The starting design is an antibody Fv modelled against phenol hydroxylase P5 protein from Mycobacteriaceae. Its heavy chain (HC) loops cover an arginine-rich target helix and the neighboring strands and loops, while its light chain (LC) rests against that helix.

Target: MLADKHSITVEPSGIELEVHDGETIMGAALRAGYRWPSLCGGDGTCSICWVEVLSGGRRLSEAGPAERDTLELVPALVRRTRVVRLACQARVQGDVRVRKTGVKPRTSGVSEAPD

Starting design: VH: EVQLVESGGGLVQPGGSLRLSCAASGFDFEDHLMNWVRQAPGKGLEWVGEIPARGNGGTTHYAESVKGRFTISRDDSKNSLYLQMNSLKTEDTAVYYCARPGRVRDDDEDDDDDDEPWGQGTTVTVSS VL: DIVMTQTPLSLSVTPGQPASISCKSSQSLLFDGKRNALNWVLQKPGQSPQRLIYEASNRSSGVPDRFSGSGSGTDFTLKISRVEAEDVGVYYCMQFTSLPTFGQGTKLEIK

Here is the predicted structure of the unmutated complex.
């Protein structure tokens, strides 16, 4: 069984994620035990999961009309000066570096159980 | 190291055309919006226009003084930015810089400083 | 277009003395209710421009702490607490809330 494997580097944390076939950026992070800022649960209907693409933008799946519409919730000045995508929608097709604050291990020294 | 190097400047008569190039290296050029800025002799800086990153879906914009005469384009496979200047006027005489504008932070807690590299410039002289 | 007006257009300063440059915009440069799309740029003699201050008050990497930016909305100030010989050049404010525009520049010279 061969799966295409790619990596995601998340700045500024330095987290390295392995990507499995057809996974989104957010999907890979969640599978690896990280939490990713999100409100809509990965539906692509809120912009909370958005990332800045630092490198490898053409190695992400093309944004569809629905993603582009949701991205308009990101301030226009930000979108004008950088490449932005929804982490819950962008499927990884090669190595990428992205910037997102608030990506953290779900169990980094704290139980998964609620406190 | 990030570098921007302009070329293609020279002497041209009014009404003529000239194409400037800007070679980029040290960053993923395709993911960045790019600017042209000019400076007439003894004058200040004047923004000429911008071209969005390939993936942003935006349009190229121009200063009113050059709209309709200048065209900005990019070739991401060659990491190159271009300025096609047509119907040149003597007031287009200037040093022309390419620049990568700095990043707007995603919020005020973001402490990464982004560089705003400028090229060395290329001189265009429009004279009879 | 947003008009950027700098004052003074020229400064002559004794080394070690402070300098202050004002920049006023024809429209507010706030873009998220808090932050301002305003940079300060220095062009030293014979060199390409380089950014000193971004988002009104943040020093770029490598910029000495004698440089500071302040202001919000339409009124902005660049201050140099103690001018040194290497600070000679032309200082521009630049807005980028929309299509970018520059101030006229302020030439700083050593007296």
């Amino acid at each position: 069984m061969l799966a295409d494997k790619h990596s995601i580097t998340v700045e500024p944390s330095g987290i390295e994620l392995e990507v499995h076939d057809g996974e989104t950026i957010m999907g890979a992070a969640l599978r690896a035990g990280y939490r990713w800022p999100s409100l809509c649960g990965g539906d692509g209907t809120c912009s909370i999961c958005w990332v800045e693409v630092l490198s490898g933008g053409r190695r992400l799946s093309e944004a569809g009309p629905a993603e582009r519409d949701t991205l308009e919730l990101v301030p226009a000045l930000v979108r004008r000066t950088r490449v932005v995508r929804l982490a819950c929608q962008a499927r990884v097709q090669g190595d990428v570096r992205v910037r997102k604050t608030g990506v953290k291990p779900r169990t980094s020294g704290v139980s998964e159980a609620p406190d | 190291e990030v570098q921007l190097v302009e070329s293609g400047g020279g002497l041209v008569q009014p009404g003529g055309s000239l194409r400037l190039s800007c070679a980029a290296s040290g960053f993923d050029f395709e993911d960045h919006l790019m600017n042209w800025v000019r400076q007439a002799p003894g004058k200040g800086l004047e923004w000429v226009g911008e071209i969005p990153a390939r993936g942003n879906g935006g349009t190229t914009h121009y200063a009113e003084s050059v709209k309709g005469r200048f065209t900005i384009s990019r070739d991401d496979s060659k990491n190159s930015l271009y300025l096609q200047m047509n119907s040149l006027k003597t007031e287009d005489t200037a040093v022309y810089y390419c620049a990568r504008p700095g990043r707007v932070r995603d919020d005020d807690e973001d402490d990464d400083d982004d560089d705003e590299p400028w090229g060395q410039g290329t001189t265009v002289t429009v004279s009879s | 277009d947003i008009v950027m007006t700098q004052t003074p257009l020229s400064l002559s300063v004794t080394p070690g003395q402070p300098a202050s440059i004002s920049c006023k915009s024809s429209q507010s440069l706030l873009f998220d209710g808090k932050r301002n799309a305003l940079n300060w740029v220095l062009q030293k003699p014979g060199q390409s421009p380089q950014r000193l201050i971004y988002e009104a008050s943040n020093r770029s990497s490598g910029v000495p702490d004698r440089f500071s930016g302040s202001g919000s909305g339409t009124d902005f100030t660049l201050k140099i607490s103690r001018v040194e010989a290497e600070d000679v050049g032309v200082y521009y404010c630049m807005q980028f809330t929309s299509l970018p525009t520059f101030g006229q520049g302020t030439k700083l010279e050593i007296k």

HC and LC mark binder residues, numbered sequentially along each chain. HC Glu30, Glu50 and Asp112 pair with target Arg58, Arg80 and Arg99, respectively, while HC Val104, LC Phe31 and LC Phe96 gather around target Leu77. All structures and outcomes here are computed rather than measured, so real binding may differ.

## HC Glu50→Thr

HC Glu50, in CDR-H2, forms a salt bridge with target Arg80. Threonine here is predicted to destabilize the complex, and the binder can no longer be placed reliably. A short, neutral side chain probably cannot replace the charge pairing.

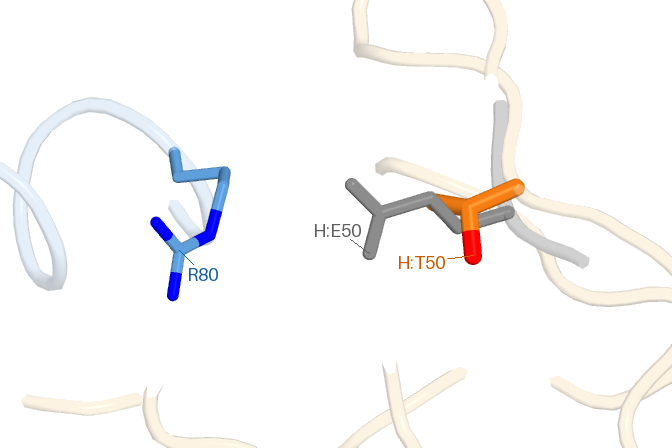
HC Glu50→Thr beside target Arg80, with the old side chain gray, the new one orange and target residues blue. Each close-up shows one of several predicted models, with close polar atoms joined by dashes; the text counts only contacts that most of the models share.

## HC Ala53→Asp

HC Ala53, also in CDR-H2, grazes target Val83. The calculation disfavors aspartate and yields no dependable pose. A charge may be poorly accommodated beside the nonpolar valine.

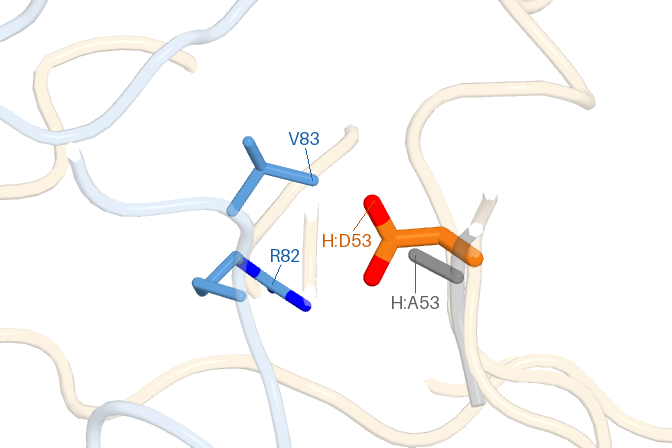
HC Ala53→Asp, laid onto the earlier design's pose, near target Arg82 and Val83.

## HC Arg54→Gln

HC Arg54 holds a positive charge close to target Arg58. Glutamine leaves the prediction essentially unchanged. It removes the like-charge pairing but only brushes Arg58, and HC Arg103 stops packing against target Arg99, so any relief may be offset.

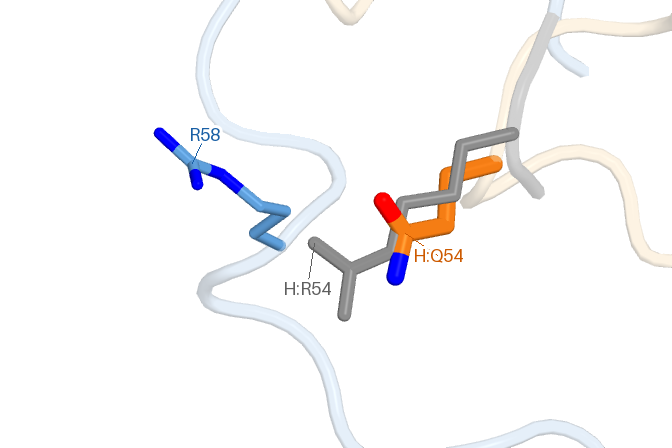
HC Arg54→Gln next to target Arg58.

## HC Asp110→Glu

In CDR-H3, HC Asp110 makes marginal contact with target Arg99. The longer acid is computed to be neutral. It lies against target Pro12, and HC Val104 gains packing and a backbone hydrogen bond with target Thr81, yet these contacts bring no evident benefit.

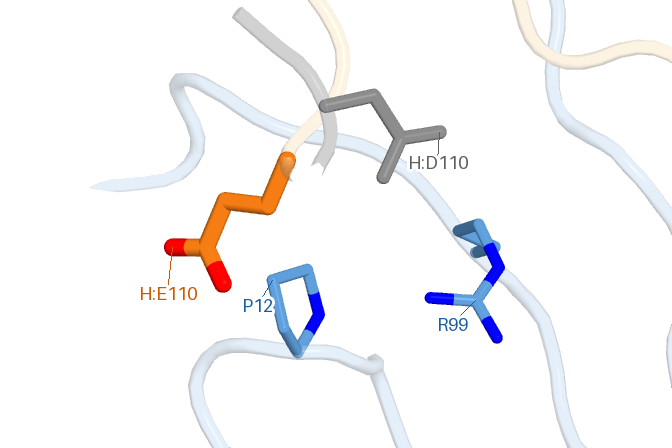
HC Asp110→Glu with target Pro12 and Arg99.

## HC Asn56→Asp

HC Asn56, in CDR-H2, hydrogen-bonds to the backbone of target Arg79 and Arg82. The aspartate variant is less likely to bind, by the model, and its placement is uncertain. Asparagine can donate hydrogen bonds to backbone carbonyls whereas aspartate cannot, which may matter more than attraction to nearby arginines.

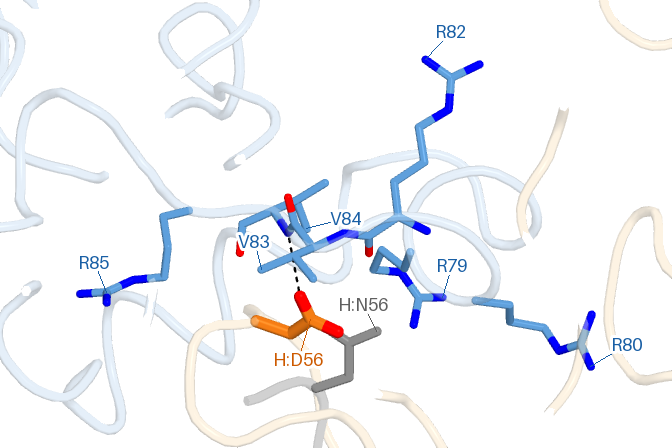
HC Asn56→Asp among target Arg79, Arg80, Arg82 and Val83.

## HC Asp106→Ile

HC Asp106, in CDR-H3, lies against target Trp50. Isoleucine is predicted to stabilize the complex, and this variant becomes the current lead. The new side chain packs against both Trp50 and target Arg82. HC Val104 also engages target Thr81, while HC Arg103 loses its packing with target Arg99. A hydrocarbon plausibly suits the tryptophan ring better than a carboxylate, which is costly to remove from water.

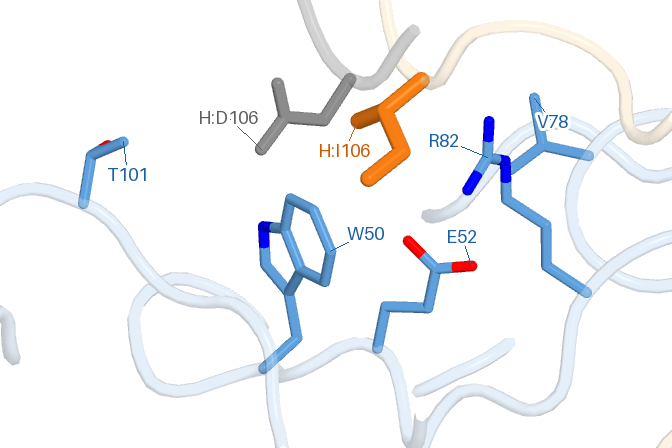
HC Asp106→Ile near target Trp50, Glu52 and Arg82.

## HC Leu33→Ile and LC Arg35→Ser

In the current lead, HC Leu33 (CDR-H1) skims target Arg80, and LC Arg35 (CDR-L1) skims target Val78. Together, the mutations are neither favored nor disfavored. HC Ile33 packs against target Arg80, Thr81 and Arg82, while LC Ser35 has no lasting contact. Gains and losses may cancel: HC Asp107 acquires a salt bridge to target Arg99, but HC Val104 loses its hydrogen bond to Thr81.

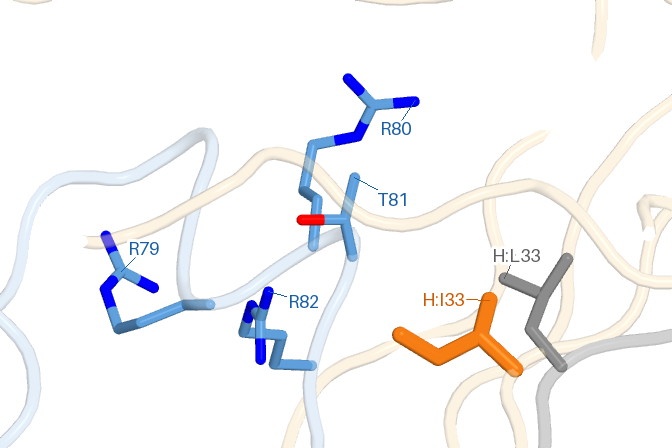
HC Leu33→Ile alongside target Arg79 through Arg82.

## HC Asn56→Phe and HC Arg103→Trp

HC Asn56 contacts target Val83 besides making its backbone hydrogen bonds. HC Arg103, in CDR-H3, pairs with target Glu52 and leans on target Thr81 and Arg82. Making both positions aromatic is computed to be unfavorable, and no trustworthy pose emerges. Lost polar interactions or added bulk could be responsible, but neither mutation can be singled out.

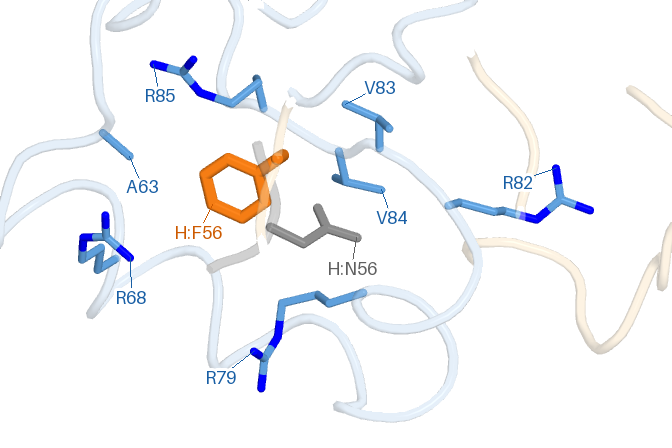
HC Asn56→Phe near target Arg79, Arg82 and Val83.

## HC Pro52→Lys and LC Leu99→Pro

HC Pro52 (CDR-H2) has no consistent target contact, and LC Leu99 (CDR-L3) just reaches target Arg80. The calculation favors this variant, so both mutations join HC Ile106 in the current lead. HC Lys52 lightly touches Arg80, LC Pro99 makes no stable contact, and LC Ser98 loses its backbone hydrogen bond to Arg80. These contacts do not explain the gain or show which mutation supplies it.

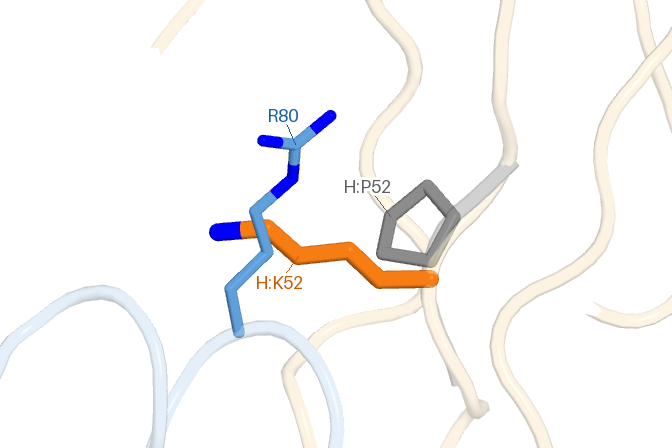
HC Pro52→Lys beside target Arg80.

## HC Gly102→Asp and HC Arg105→Lys

Both CDR-H3 residues make only glancing contacts, HC Gly102 with target Thr81 and HC Arg105 with target Val78 and Arg82. By the model, the variant is about as likely to bind as the current lead. The replacements remain peripheral, and HC Val104 loses its hold on Thr81 without apparent net cost.

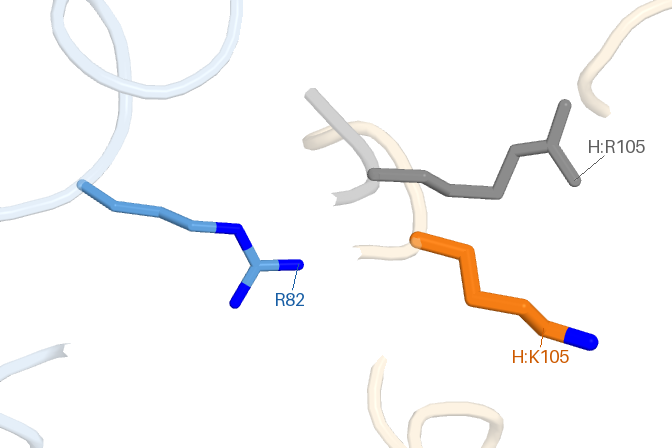
HC Arg105→Lys next to target Arg82.

## HC Asp28→Arg

HC Asp28, in CDR-H1, sits at the fringe of target Leu54, Ser55 and Arg97. Reversing its charge is predicted to destabilize the complex. Arginine packs against Ser55, and some packing is gained elsewhere, though HC Val104 disengages from target Thr81. The likely problem is a positive charge near Arg97.

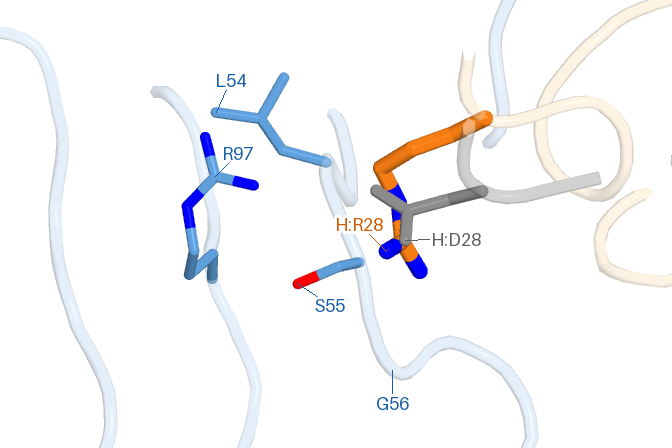
HC Asp28→Arg with target Leu54, Ser55 and Arg97.

## HC Glu50→His and HC Val104→Asn

HC Glu50 pairs with target Arg80. HC Val104 nestles against target Leu77, Val78 and Thr81, with backbone hydrogen bonds to Thr81 and Arg82. This variant is far less likely to bind, by the model, and has no well-defined pose. It probably sacrifices the salt bridge while putting a polar amide on a nonpolar patch, although the two costs cannot be separated.

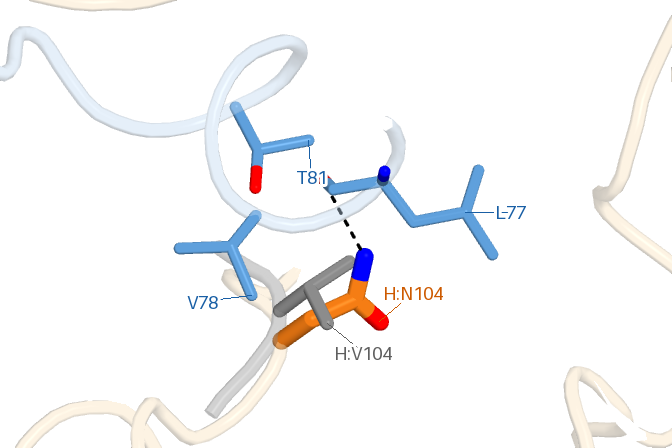
HC Val104→Asn among target Leu77, Val78 and Thr81.

## HC Glu30→Asp and HC Glu50→Lys

HC Glu30 (CDR-H1) and HC Glu50 form salt bridges with target Arg58 and Arg80, respectively. The pair of mutations is disfavored by the calculation. HC Asp30 preserves its bridge, whereas HC Lys50 sets a positive charge beside Arg80. Lysine is the likelier cause, since every variant lacking HC Glu50 fares worse.

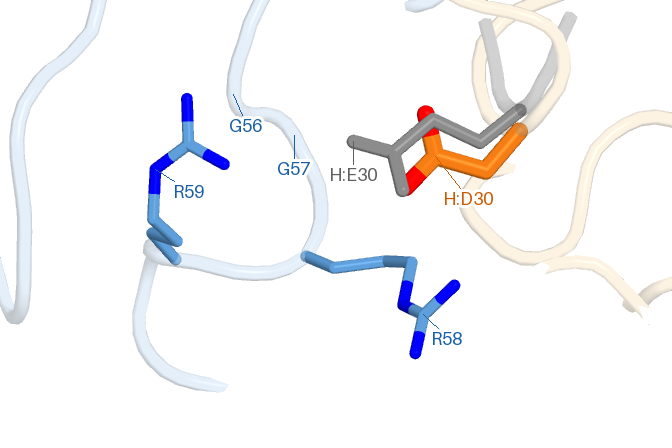
HC Glu30→Asp near target Gly57, Arg58 and Arg59.

## HC Asp31→Glu

HC Asp31, in CDR-H1, rests on target Ser55 and hydrogen-bonds to the backbone of target Gly56. Glutamate is computed to be strongly favorable and is carried forward. It keeps both interactions and adds a hydrogen bond to the backbone of target Gly57. The extra methylene probably lets the carboxylate reach the glycine loop's NH groups with better geometry.

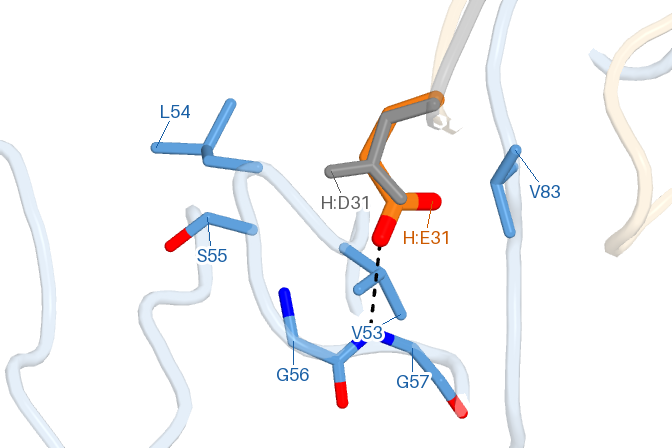
HC Asp31→Glu beside target Ser55, Gly56 and Gly57.

## The resulting design

The best design overall combines HC Asp31→Glu, HC Pro52→Lys, HC Asp106→Ile and LC Leu99→Pro. By the model, it is far more likely to bind than the starting design, and its interface is confidently predicted.

Final design: VH: EVQLVESGGGLVQPGGSLRLSCAASGFDFEEHLMNWVRQAPGKGLEWVGEIKARGNGGTTHYAESVKGRFTISRDDSKNSLYLQMNSLKTEDTAVYYCARPGRVRIDDEDDDDDDEPWGQGTTVTVSS VL: DIVMTQTPLSLSVTPGQPASISCKSSQSLLFDGKRNALNWVLQKPGQSPQRLIYEASNRSSGVPDRFSGSGSGTDFTLKISRVEAEDVGVYYCMQFTSPPTFGQGTKLEIK

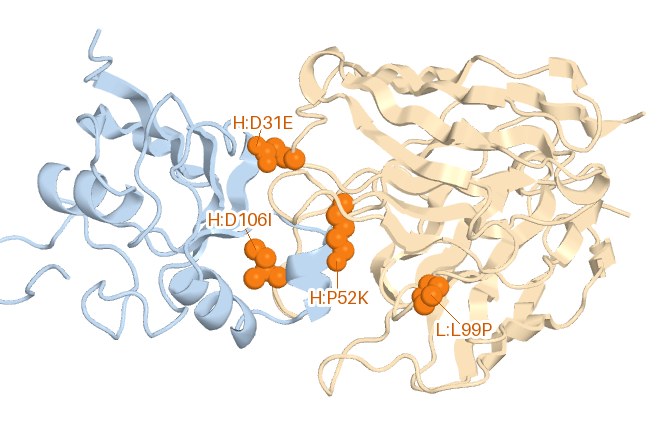
The final complex, with the target pale blue, the binder pale orange and the mutated side chains as orange spheres.

## What this target wants

The predictions favor acids facing the target's arginines, most clearly HC Glu50 opposite Arg80. HC Asp28, Glu30 and Asp112 likewise pair with target Arg97, Arg58 and Arg99, while HC Arg103 complements target Glu52. Exposed target backbone appears best served by glutamate at HC 31 and asparagine at HC 56.

Nonpolar side chains carry the rest of the modelled interface, with HC Ile106 on target Trp50, and HC Val104, LC Phe31 and LC Phe96 around target Leu77. The predictions argue against removing the acid at HC 50, placing arginine at HC 28, or introducing aspartate at HC 53 or 56. Aromatics at HC 56 and 103 and asparagine at HC 104 also warrant caution, though each appears only alongside another mutation.